Designing a minibinder for DnaJ homolog subfamily B member 9

The starting design is a 91-residue helical binder that rests helices 1 and 4 against its target, DnaJ homolog subfamily B member 9.

Target: MANKRDYYEILGIKRNASEKEIKKAFRNLAIKYHPDKNKDPGAEDKFREIATAYDVLSDKEKRKQYDQFGETDNMANKFTNANFQDIFSNFEDIFQMW

Starting binder: SPPTPAEKGAQMLIRQGKKNTKLAKSFLENDPKFMEKITKKEEKKLKELIAEVEALREELKAKTDLKVMIRLMVATFEIINILEAVQERIQ

Binder M12, L13, I70, M73 and F77 cover a hydrophobic surface that includes target I31, F88 and F95. Around it, binder R15 and E84 form salt bridges with target E92 and R27, respectively. All structures and binding outcomes here come from computation, not measurement. Mutations are always in the binder, and each candidate is compared with the parent, the best design so far.

1. What does L13Y+E84S do across the two helices? Prediction: affinity is lower. Y13 keeps leucine's contacts with target F88 and F95 and adds a backbone hydrogen bond to F88, but S84 cannot form the salt bridge with target R27. The lost charge pair or the bulkier ring could be responsible.

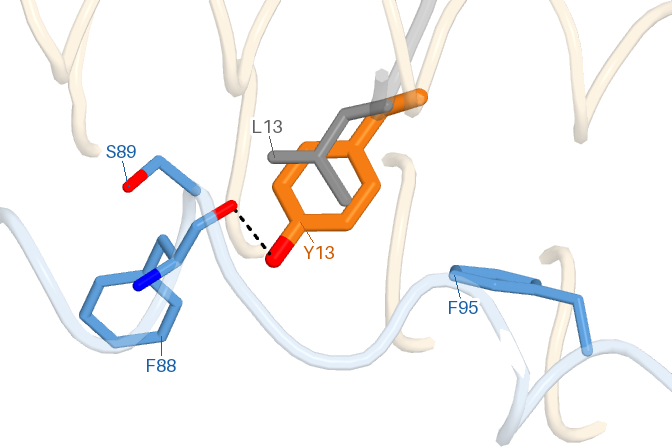
L13Y near target F88, S89 and F95, with the old side chain gray, the new one orange and target residues blue. Here and below, any dashes link polar atoms that lie close in one sampled model; the text follows the consensus of the predictions, so the two can differ.

2. How does N20M+N81Q fare? Prediction: the pair is neutral. Position 20 only grazes target F95 either way. Q81 retains the hydrogen bond to target N28 and trades the one to R27 for contact with I31, so the longer amide appears to be an adequate substitute.

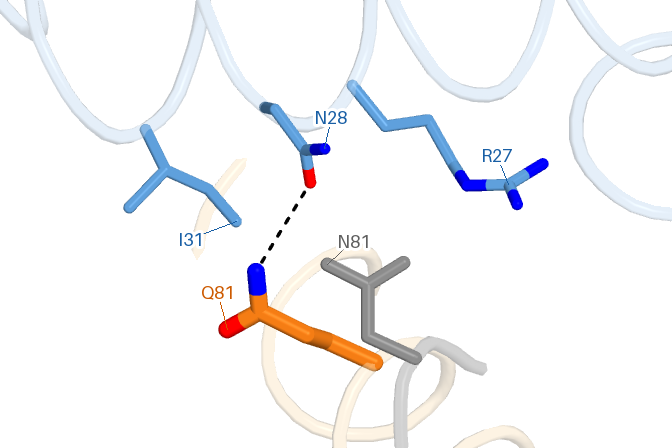
N81Q beside target R27, N28 and I31.

3. What about two aromatics in helix 4, I70Y+R71F? Prediction: they are tolerated. Y70 adds contact with target F47 and a hydrogen bond to the A30 backbone, while F71 lies against target H34 and D36. There seems to be room for the rings, but the added contacts bring no net gain.

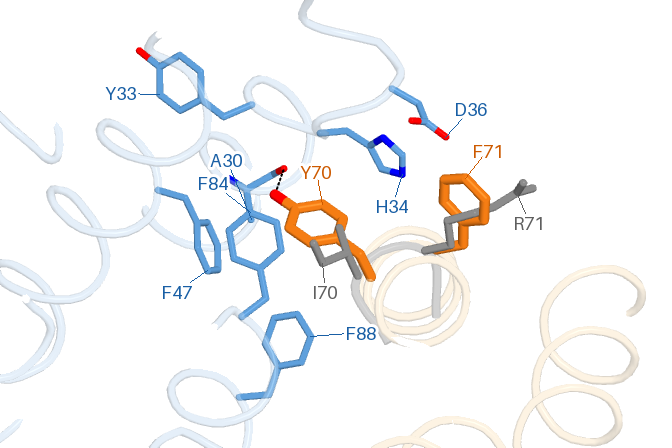
I70Y+R71F among target A30, H34, D36, F47 and F88.

4. Does T64M+D65E, in the loop before helix 4, matter? Prediction: the score is essentially unchanged. Both positions merely brush target Q85 before and after, probably leaving the longer side chains little to engage.

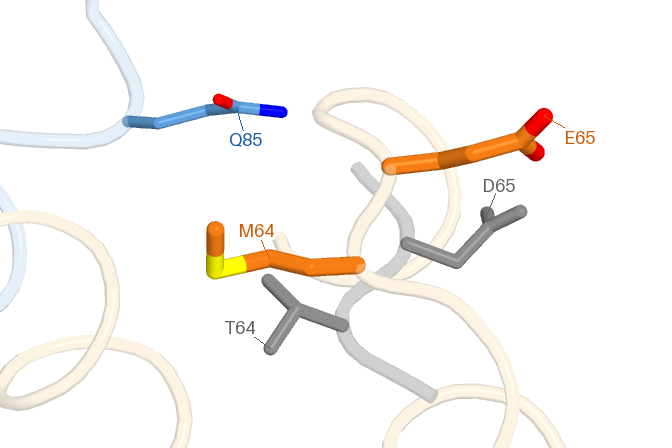
T64M+D65E near target Q85.

5. What follows from E78K+Q87I in helix 4? Prediction: the effect is neutral. Position 78 still touches target I31 despite its reversed charge, and position 87 still meets target W98. These contacts may need only the hydrocarbon portion of a side chain.

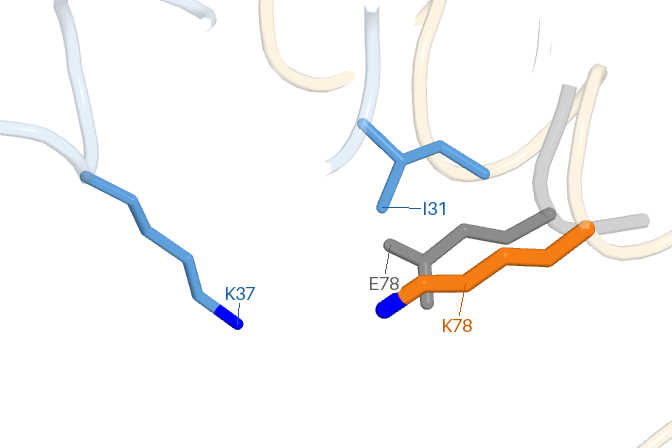
E78K with target I31 and K37.

6. How do the aliphatic swaps I70L+I80V compare? Prediction: they are on a par with the parent. L70 keeps target P35 and F88 but leaves H34 and F84. The shorter V80 keeps target R27 but leaves F95 and M97. The thinner packing has no evident cost, which the contacts do not explain.

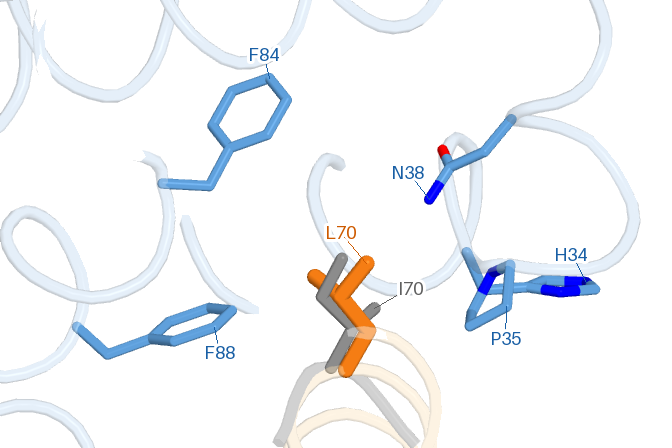
I70L near target H34, P35, F84 and F88.

7. What happens with L13V+N81Y? Prediction: the candidate underperforms in silico. V13 no longer reaches target F88 and F95, and Y81 rests against target N28 without asparagine's hydrogen bonds. Both hydrophobic cover and polar pairing are lost, and either could account for the decline.

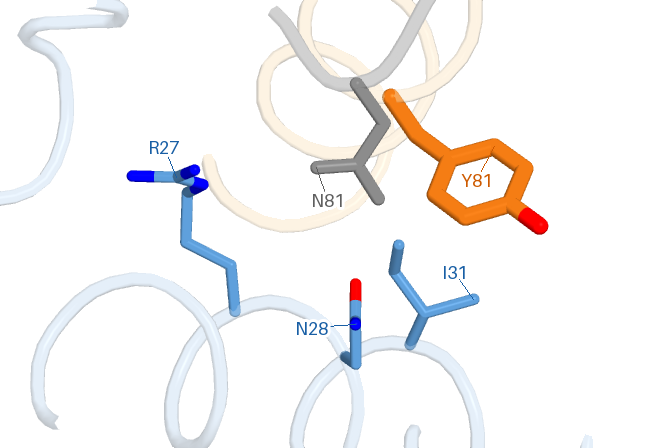
N81Y beside target R27, N28 and I31.

8. What is the effect of L83F+E88Y, late in helix 4? Prediction: the mutations are tolerated. F83 takes over leucine's contact with target M97, and binder position 88 has no stable partner in either form. The extra aromatic surface seems to find little use.

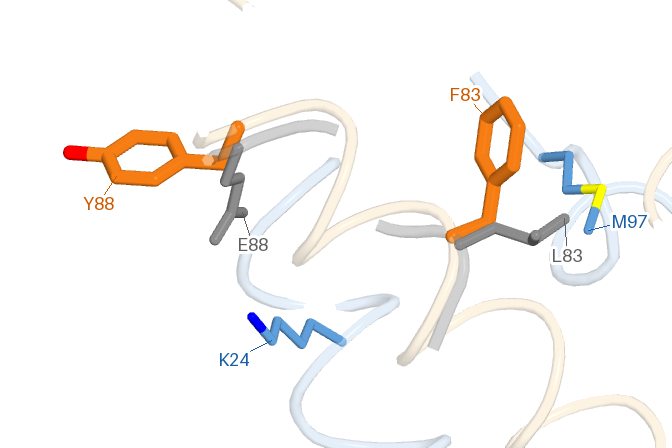
L83F+E88Y with target K24 and M97.

9. Where does M12R+I80V+E84D stand? Prediction: it is inferior by the score. R12 hydrogen-bonds to the target S89 backbone but gives up methionine's packing on F88, E92 and F95. V80 loses target F95, and D84 keeps its salt bridge to target R27 while leaving M97. Since I80V was tolerated in candidate 6, suspicion falls on the other two, particularly the charge replacing a hydrophobic contact.

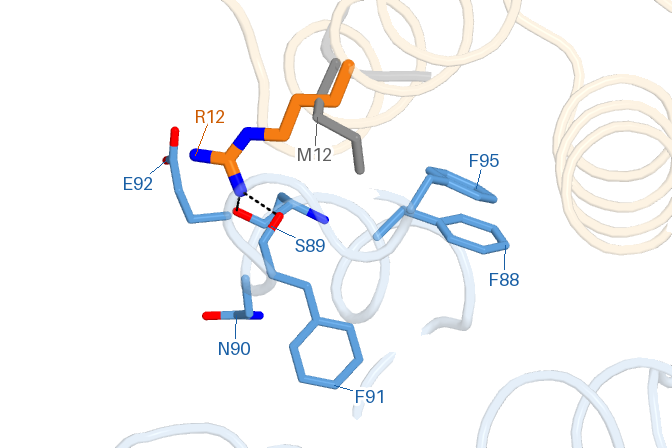
M12R near target F88, S89, E92 and F95.

10. How does helix 4 respond to N81L+L83V? Prediction: the pair is deleterious. L81 touches target I31 but cannot hydrogen-bond to R27 or N28, while V83 still meets target M97. Alongside candidates 2 and 7, this suggests that an amide suits position 81, though none of them tests it alone.

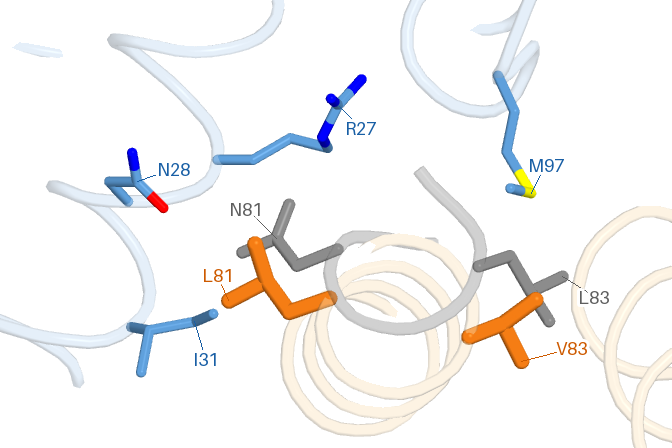
N81L+L83V with target R27, N28, I31 and M97.

11. What does L23F+M69T+R71N change? Prediction: there is no clear difference in affinity. Position 23 stays off the interface, T69 loses methionine's contacts with target Q85 and F88, and N71 scarcely reaches target D36. Those contacts appear dispensable in this parent.

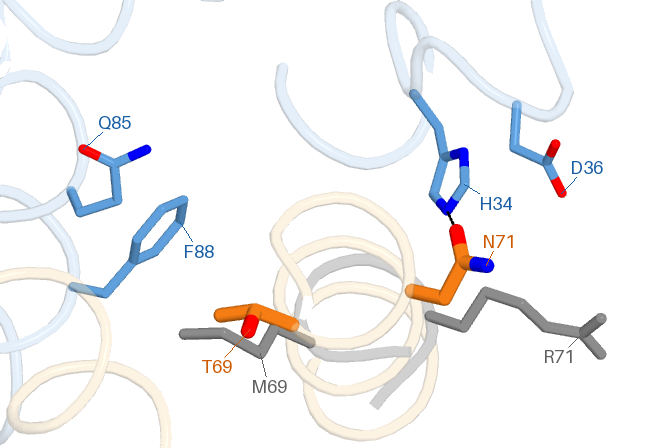
M69T+R71N near target H34, D36, Q85 and F88.

12. How does P5E+N20H+L66W perform? Prediction: it is beneficial and becomes the parent. E5 keeps the contact with target D86 and adds a hydrogen bond to S89. Where asparagine only grazed target F95, H20 packs against F95 and M97 and hydrogen-bonds to the F95 backbone. The broad ring of W66 keeps target F84 and Q85, exchanging F88 for P35. Any of the three could contribute.

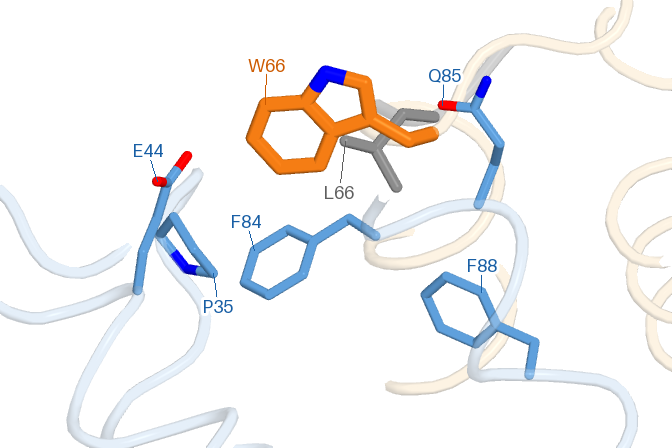
L66W among target P35, F84, Q85 and F88.

13. What comes of I70L+F77V in helix 4? Prediction: affinity is higher, and both mutations carry forward. L70 trades target H34 and F84 for F47. V77 retains target R27, I31, I94 and F95 but leaves F26 and A30. Binder M73 now reaches target I94, while binder N81 loses both hydrogen bonds, so those are not indispensable. Removing the ring may let the helix settle more comfortably, although F77V is not isolated.

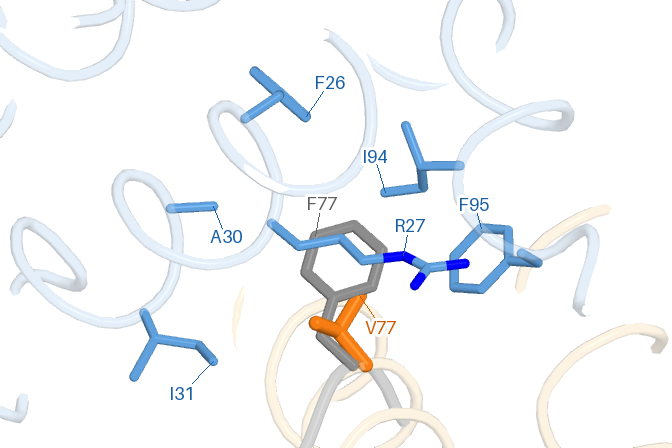
F77V among target F26, R27, A30, I31, I94 and F95.

14. How does E5P+G9A+T64I, in helix 1 and the loop, compare? Prediction: it is damaging. Proline cannot keep glutamate's hydrogen bond to target S89 and only skims D86. A9 makes more contact with target F88 and S89 than glycine does, while I64 loses threonine's contact with target Q85. The result fits a useful role for E5, though crowding at position 9 is also possible.

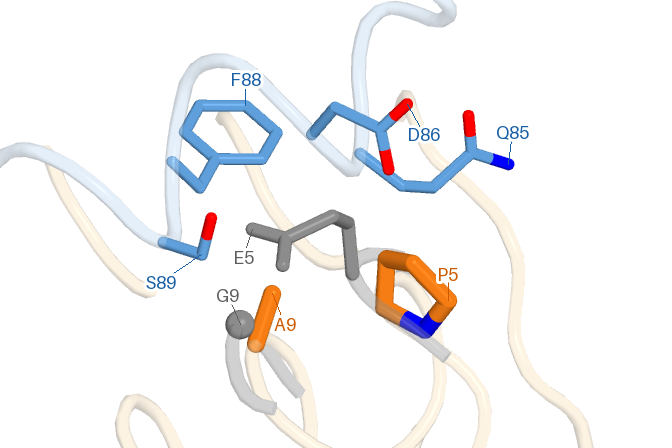
E5P+G9A near target Q85, D86, F88 and S89.

15. What does L13Y+W66L+V74Y yield? Prediction: affinity is much lower. L66 keeps target Q85 but loses P35 and F84. Y13 still meets target F88 and F95, and Y74 still meets target I31 and H34, so neither ring gains a partner. Binder E5 and A6 also lose their contacts, suggesting that the added bulk or the missing tryptophan unsettles the fit.

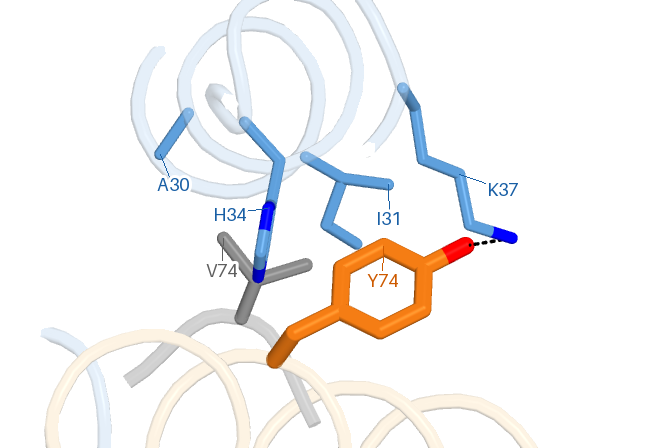
V74Y beside target A30, I31, H34 and K37.

16. What is the outcome of R71K+V74I in helix 4? Prediction: the pair outperforms the parent in silico and is kept. K71 preserves the salt bridge that arginine makes with target D36 in this parent and adds contact with P35. I74 extends valine's packing on target I31 and H34 to A30, and binder N81 regains its hydrogen bond to target N28. One extra carbon may fill this site better than a ring, though the two mutations cannot be separated.

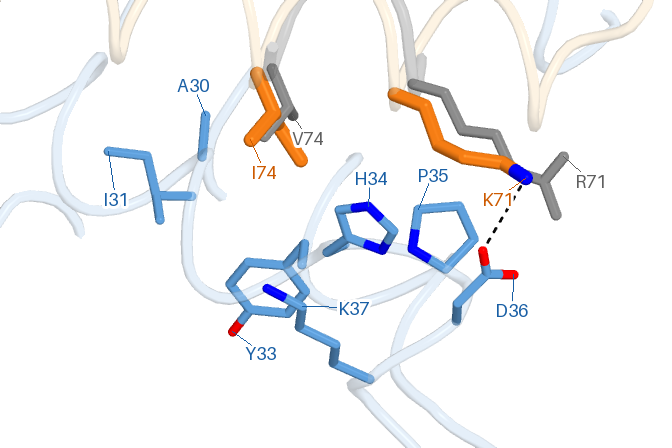
R71K+V74I among target A30, I31, H34, P35 and D36.

The best design is candidate 16, which carries P5E+N20H+L66W+I70L+R71K+V74I+F77V. It is predicted to be far superior to the start, and its interface is modelled with confidence.

Final binder: SPPTEAEKGAQMLIRQGKKHTKLAKSFLENDPKFMEKITKKEEKKLKELIAEVEALREELKAKTDWKVMLKLMIATVEIINILEAVQERIQ

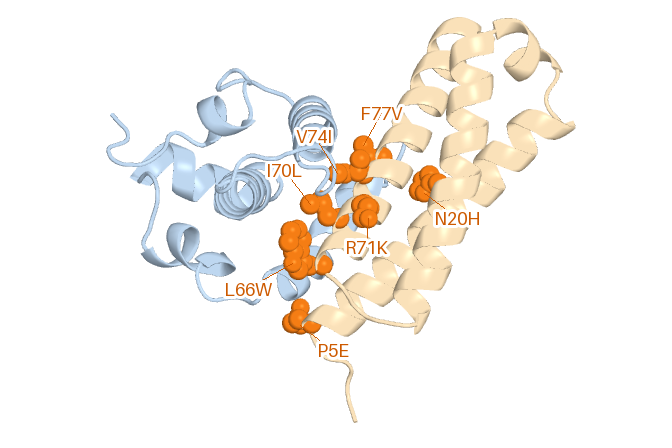
The final complex, with the target pale blue, the binder pale orange and side chains that differ from the start as orange spheres.

For this target, the predictions favor an aliphatic core, with the caution that every mutation was tested in combination. Binder M12, L13 and M73 cover the target's F88 and F95 patch, L70 meets target P35, F47 and F88, and I74 and V77 sit on target I31. At the edges, they favor a broad ring at binder position 66 against target P35 and F84, and histidine at 20 against target F95 and M97.

The favored polar pairings are binder E5 with target S89, R15 and Q16 with target E92, K71 with target D36, an amide at 81 with target N28, and E84 with target R27. Changes to avoid, each seen only in candidates with lower predicted affinity, include arginine at binder position 12, valine or tyrosine at 13, tyrosine at 74, leucine or tyrosine at 81, and shorter side chains at 84.